Mutating a minibinder against a Sphingomonas NUDIX hydrolase

The target is a NUDIX hydrolase from Sphingomonas: MTLQSAAIPYRIDEAGEVAVLLVSSRTQGRWILPKGKIGARMMARRSAEREAFEEAGVLGRIGREPVGSYRQPIGGGTDRGEVLVVHAFALRVTDELDVWQEMHQRQRKWFTIKEALRAVRDPEIKKMIRKFRSYLKQSARSEMPSAAD

The starting minibinder is: SSLERKAEKFITKSAKKFAKMLKKIRKKGKITEKDLEKFLRELSKELWEFLDLIPASDDDDEVLDAGTSSIKSFLKYFSKIIKKEFRRLRRRR

Folding the sequences together gives this model.
Amino acid sequence: MTLQSAAIPYRIDEAGEVAVLLVSSRTQGRWILPKGKIGARMMARRSAEREAFEEAGVLGRIGREPVGSYRQPIGGGTDRGEVLVVHAFALRVTDELDVWQEMHQRQRKWFTIKEALRAVRDPEIKKMIRKFRSYLKQSARSEMPSAAD
Amino acid sequence: SSLERKAEKFITKSAKKFAKMLKKIRKKGKITEKDLEKFLRELSKELWEFLDLIPASDDDDEVLDAGTSSIKSFLKYFSKIIKKEFRRLRRRR
């Protein structure tokens, strides 16, 4: 079992609409989360921050605990039990860089949650995006009693 | 503090490398995608090696922001300058 971490880079606009930032995969050009191997002696959330910086050109505030995890087959199929497990962390984007390491290898694009669910082909990533939506509703409920203004 | 001194060292070293790259761009009139990618890869490696020195077991976003805010500002500034140089070199005719 191989462990990786991913960031779910997001923003909330003035109208309260949530958007997530996705990157294209290098091989098939599909919309995925920025992700990679967890560095030696590096915390999983720190590795997620690094991947967001390198692959998507963003900095922000990373959640302390993962939103959840999702599986990806290694080499396109792992009925033999070999899987890639990805721990996904919410990253509230504070800075979007105009130039970043993988800018010529990957596209990046902001999607509303609805748009992301339509654009993502991988069922495991779709499931993660739905879980992230629930995660945000739960966080918003916790902050709901604070008066706006 | 020790974190602030290390951040200043990183910024100084990175600024010197960045200045060399700008000088090369002005002399040659272009920068290749491979040159930029190599520079950014090295920058990211150094940045995350530096951040790896921060005690991470009890991460506090406020503490990390205070210790790395100058680095984030530098990265944002660097990114804008490089984008301007790419735009200039593409020849808008």

All structures and binding outcomes here are computed predictions, and none has been measured in an experiment.

1. What does L40M+E49D do to the binder? In its second helix, Leu40 rests against target Trp100 and Gln101, while Glu49 has no lasting target contact. Predicted binding is stronger, so this design becomes the template, the best so far and the basis for further mutations. Met40 keeps the same partners and Asp49 stays clear of the target. Flexible methionine may fit this loop better, though neither mutation is tested alone.

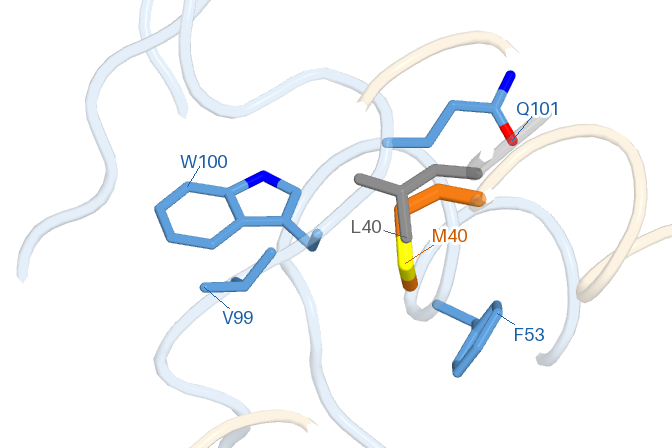
L40M beside target Val99, Trp100 and Gln101, with the old side chain gray, the new one orange and target residues blue. Throughout, dashed lines are the polar contacts of just the one model drawn; the text follows the consensus of the predictions, so the two can differ.

2. How does W48F fare? Trp48, further along the second helix, lies against Glu49, Arg50 and Phe53 of a target helix. The mutation is predicted to stabilize the complex and joins the template. Phe48 touches the same residues, so the contacts do not explain the gain; perhaps the smaller aromatic ring settles in more easily.

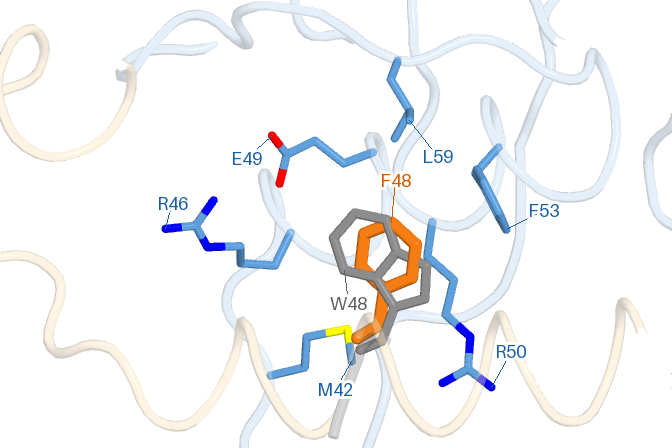
W48F with target Glu49, Arg50 and Phe53.

3. What comes of D52N+D65E? Asp52, late in the second helix, touches target Met42, and Asp65 in the third helix forms a salt bridge with target Arg61. Predicted affinity increases, and both mutations enter the template. Asn52 adds hydrogen bonds to the backbone of target Arg41 and Met43, plausibly because an amide can donate them where a carboxylate cannot. Glu65 keeps its bridge, and the binder's loop residue Asp59 gains bridges to target Arg45, Arg46 and Arg64. The credit cannot be divided between the mutations.

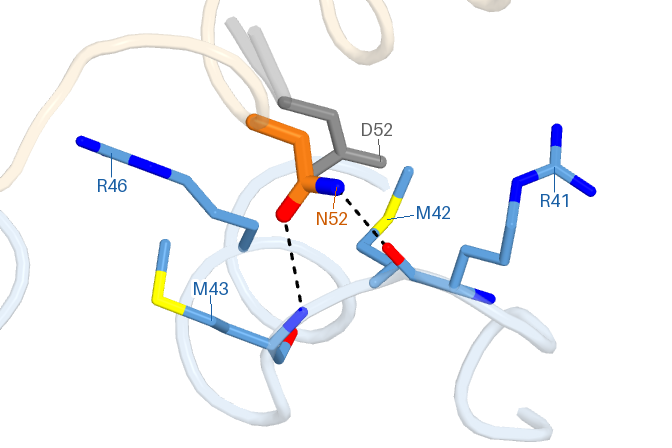
D52N with target Arg41, Met42 and Met43.

4. What is the effect of E33L+L75M? Glu33, early in the second helix, leans on target His104, and Leu75 in the third only grazes target Phe53, Leu59 and Leu97. The pair is disfavored by the calculation. Met75 sits more firmly against Phe53 and Leu59, but Leu33 almost loses His104. A polar residue may suit position 33 better, although either mutation could be responsible.

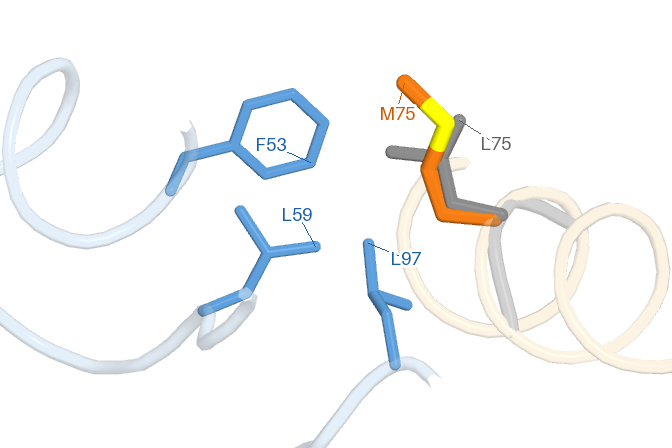
L75M with target Phe53, Leu59 and Leu97.

5. What happens with N52Y+E65G? Asn52 hydrogen-bonds to the target backbone at Arg41 and Met43, and Glu65 pairs with target Arg61. Predicted binding is much weaker. Tyr52 lies against target Arg41 and Met42 without those hydrogen bonds, Gly65 has no stable partner, and binder Asp59 loses its bridges to target Arg45 and Arg46. The lost polar contacts are a likely cause, and glycine may also loosen the helix.

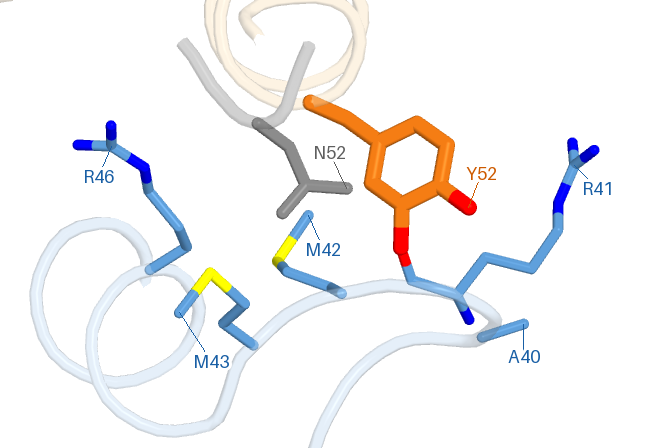
N52Y with target Arg41, Met42, Met43 and Arg46.

6. How does the complex respond to L47W+L51H? Both sit in the second helix, Leu47 against target Phe53 and Leu51 just brushing target Arg46. Predicted affinity decreases. His51 makes fuller contact with Arg46, but Trp47 leaves Phe53 and scarcely reaches target Leu59. Elsewhere, binder Met40 picks up target Val99, while binder Asp59 loses its bridge to target Arg64. Tryptophan may be too bulky for the place leucine fills.

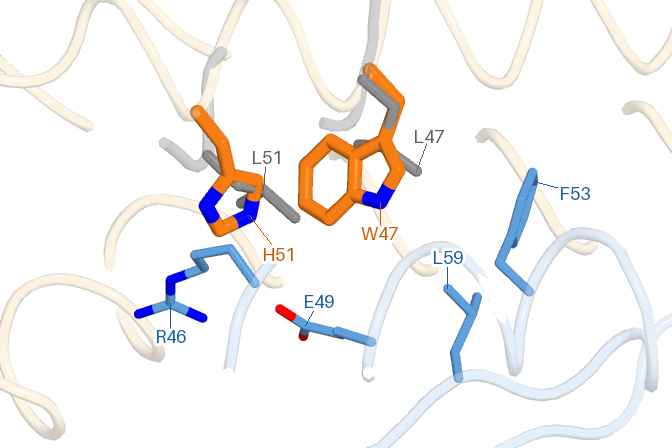
L47W and L51H with target Arg46, Phe53 and Leu59.

7. What does E37I change? Glu37, in the second helix, hydrogen-bonds to target Gln105. This single mutation is predicted to be harmful. Ile37 hardly meets target Gln101 or Gln105, and binder Arg41 and Lys83 lose touch with target Gln101 and Val99, respectively. The hydrogen bond probably matters, and a hydrocarbon side chain cannot supply it.

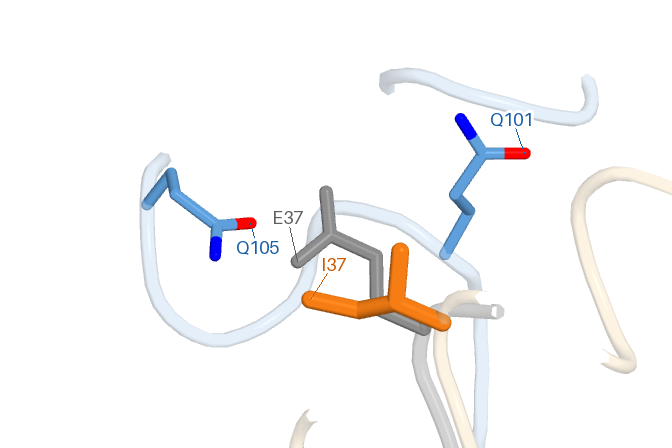
E37I with target Gln101 and Gln105.

8. Where does M40N+R41H lead? In the second helix, Met40 rests on target Trp100 and Gln101, and its neighbor Arg41 also touches Gln101. The calculation strongly disfavors the pair. Asn40 and His41 keep the same partners, so the contacts give no clear explanation. A short polar asparagine may cover tryptophan less well than methionine does, but His41 could contribute too.

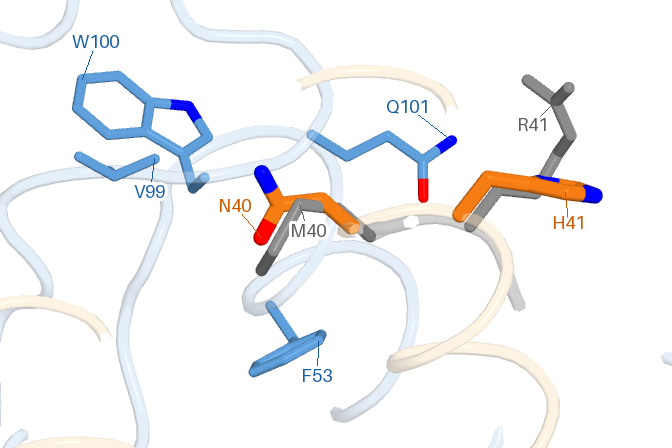
M40N and R41H with target Val99, Trp100 and Gln101.

9. What follows from S44D+D59E? Ser44, midway along the second helix, touches target Phe53 and hydrogen-bonds to target Glu54; Asp59, in the loop, bridges to target Arg45, Arg46 and Arg64. The mutations are predicted to destabilize the complex greatly. Asp44 gains a bridge to target Arg50 but puts negative charge beside Glu54. Glu59 keeps only a backbone hydrogen bond to Arg64. Charge repulsion and the longer acid's poorer fit may both count.

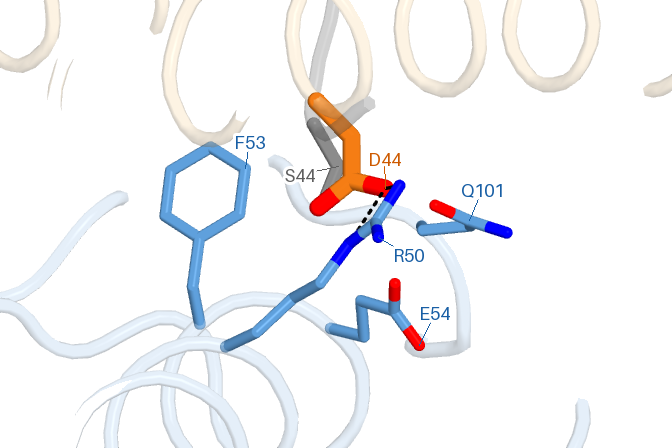
S44D with target Arg50, Phe53 and Glu54.

10. How does F48L+R90L turn out? Phe48 lies against target Glu49, Arg50 and Phe53, while Arg90, near the binder's end, has no regular target partner. Predicted affinity drops sharply. Leu48 touches target Met42 and Arg50 but gives up Glu49 and Phe53, and Leu90 stays off the target. Binder Asn52 and Asp59 also lose some contacts, despite new packing nearby. The aromatic ring at position 48 probably helps seat this region, though R90L is not tested separately.

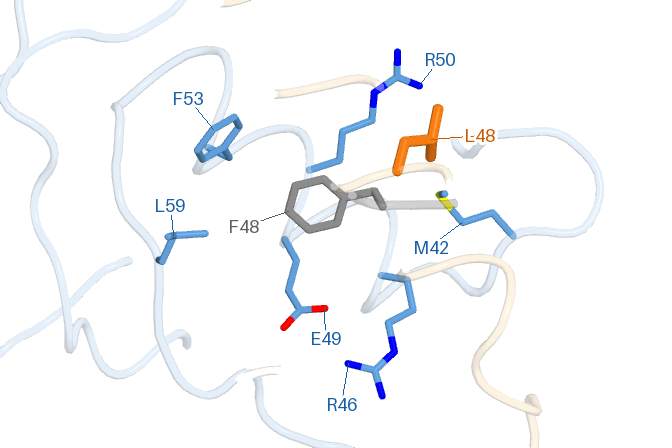
F48L with target Met42, Glu49, Arg50 and Phe53.

11. What does the calculation make of M40H+N52F? Met40 sits on target Trp100 and Gln101, and Asn52 bonds to the target backbone around Met42. Predicted binding is far weaker. The binder cannot be placed reliably, so the new contacts are unknown. Phenylalanine lacks the amide's hydrogen bonds and histidine is more polar and rigid than methionine, but blaming either is conjecture.

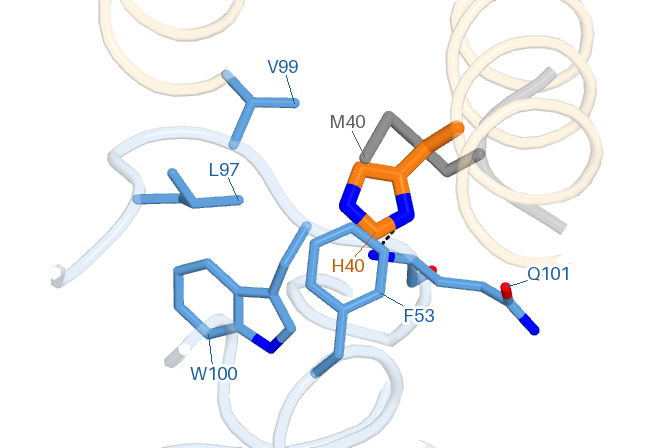
M40H with target Val99, Trp100 and Gln101.

12. What results from S44A+R88E? Ser44 touches target Phe53 and offers its hydroxyl to target Glu54, whereas Arg88 in the third helix has no persistent target contact. The pair is predicted to be harmful. Ala44 still touches both residues but cannot make the hydrogen bond, and Glu88 stays away from the target. The cost could come from the missing hydroxyl or from the charge reversal acting indirectly.

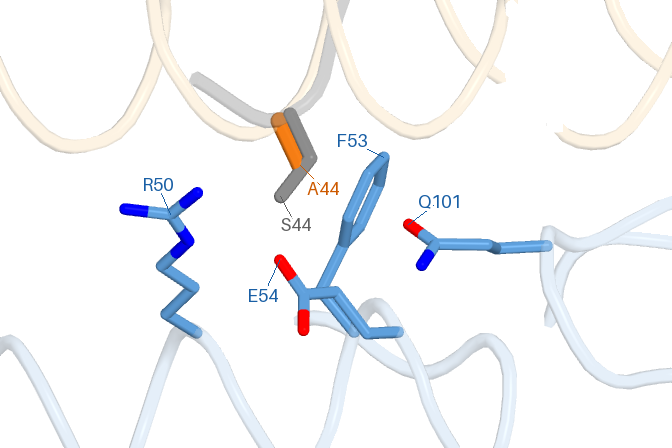
S44A with target Phe53 and Glu54.

13. What about S44G+K72F? Ser44 again starts with its hydrogen bond to target Glu54, and Lys72 in the third helix touches target Asp95. Predicted binding is about the same, and the template stays. Gly44 only skims target Phe53, binder Asp59 loses its bridges to target Arg45 and Arg46, and Phe72 settles against target Leu59 and Gly60. The new ring may offset the losses, or those polar contacts may matter less than they appear to.

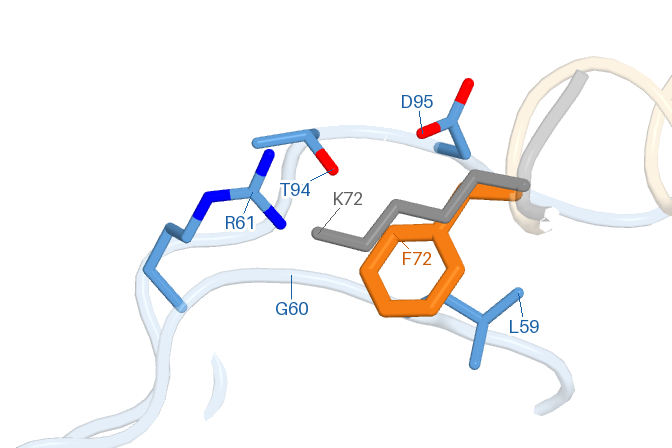
K72F with target Leu59, Gly60 and Asp95.

14. How does K72H play out on its own? Lys72 lies against Asp95 on a target strand. The mutation is predicted to be harmless but brings no clear gain, so it is not kept. His72 moves to target Leu59, and binder Asp59 loses its bonds to target Arg64. Position 72 seems tolerant, perhaps because one modest contact replaces another.

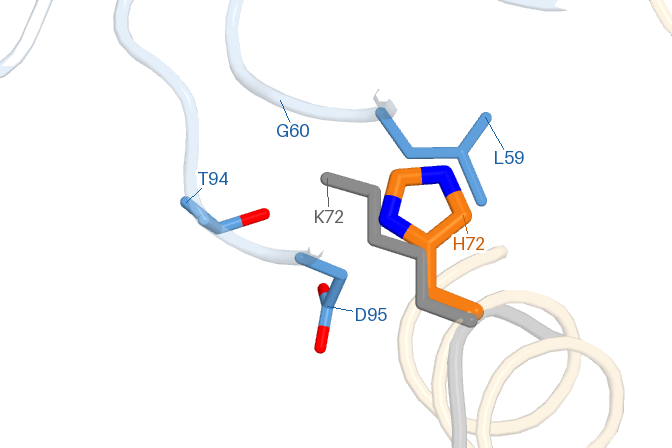
K72H with target Leu59 and Asp95.

15. What is the result of K76Q? Lys76, in the third helix, makes only glancing contact with target Asp95, Glu96 and Leu97. Predicted affinity is essentially unchanged, and the template is retained. Gln76 hydrogen-bonds to Asp95 and, along with binder Leu75, rests on Leu97, while binder Lys83 loses target Val99. The added contacts may just balance the loss of positive charge near acidic residues.

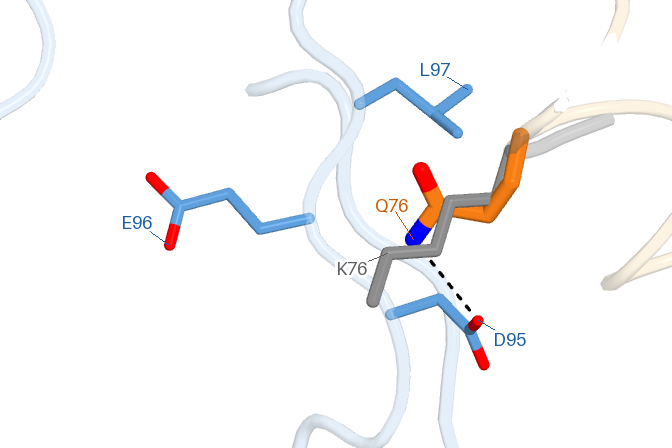
K76Q with target Asp95, Glu96 and Leu97.

16. What does K83H do? Lys83, later in the third helix, lies along Asp98 and Val99 of a target loop. The calculation is roughly indifferent, and the mutation is left out. His83 keeps both partners; binder Glu37 gains contact with target Gln101, and binder Ser79 loses its hydrogen bond to the backbone of target Val99. Lysine's charge appears dispensable here.

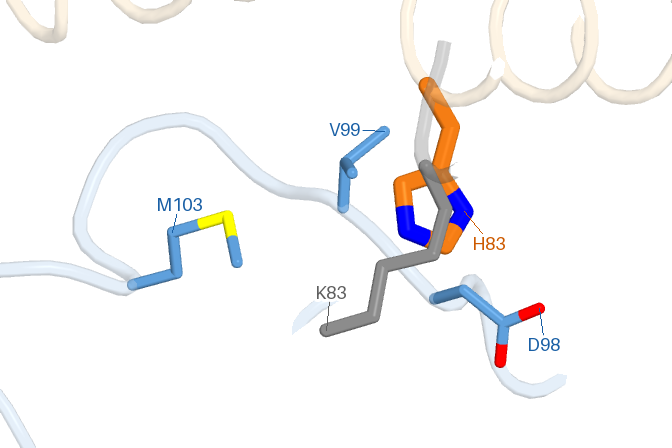
K83H with target Asp98 and Val99.

The best design overall is the template from trial 3, carrying L40M+W48F+E49D+D52N+D65E. Its interface is modelled with confidence, and its predicted binding is much stronger than that of the starting design.

Its sequence is: SSLERKAEKFITKSAKKFAKMLKKIRKKGKITEKDLEKFMRELSKELFDFLNLIPASDDDDEVLEAGTSSIKSFLKYFSKIIKKEFRRLRRRR

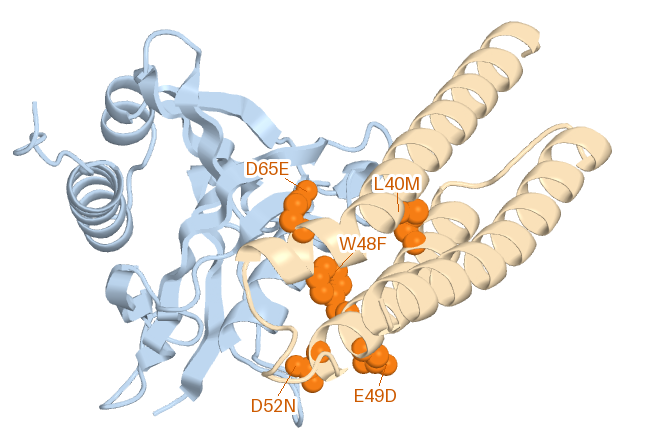
The whole final complex, with the target pale blue, the binder pale orange and side chains that differ from the start as orange spheres.

The predictions favor a binder whose second helix lays nonpolar side chains on the target: methionine at 40 against Trp100, and leucine at 47 and phenylalanine at 48 against Phe53. Position 48 seems to want an aromatic ring, with phenylalanine preferred to tryptophan. Binder Leu36, Ser79 and Ile82 also meet the target's Leu97 to Val99 loop, though they go untested.

Around this packing, the calculation favors polar partners: glutamate at 37 for target Gln105, asparagine at 52 for the target backbone, and aspartate at 59 and glutamate at 65 for the target's arginines. Serine suits position 44, though its hydrogen bond is not shown to be essential. Positions 72, 76 and 83 tolerate the replacements tried.

The clearest thing to avoid is isoleucine in place of Glu37. Paired mutations also argue, less directly, against polar residues at 40, aromatic rings at 52, tryptophan at 47, leucine at 33 or 48, glycine at 65, a longer acid at 59, and negative charge at 44 beside target Glu54.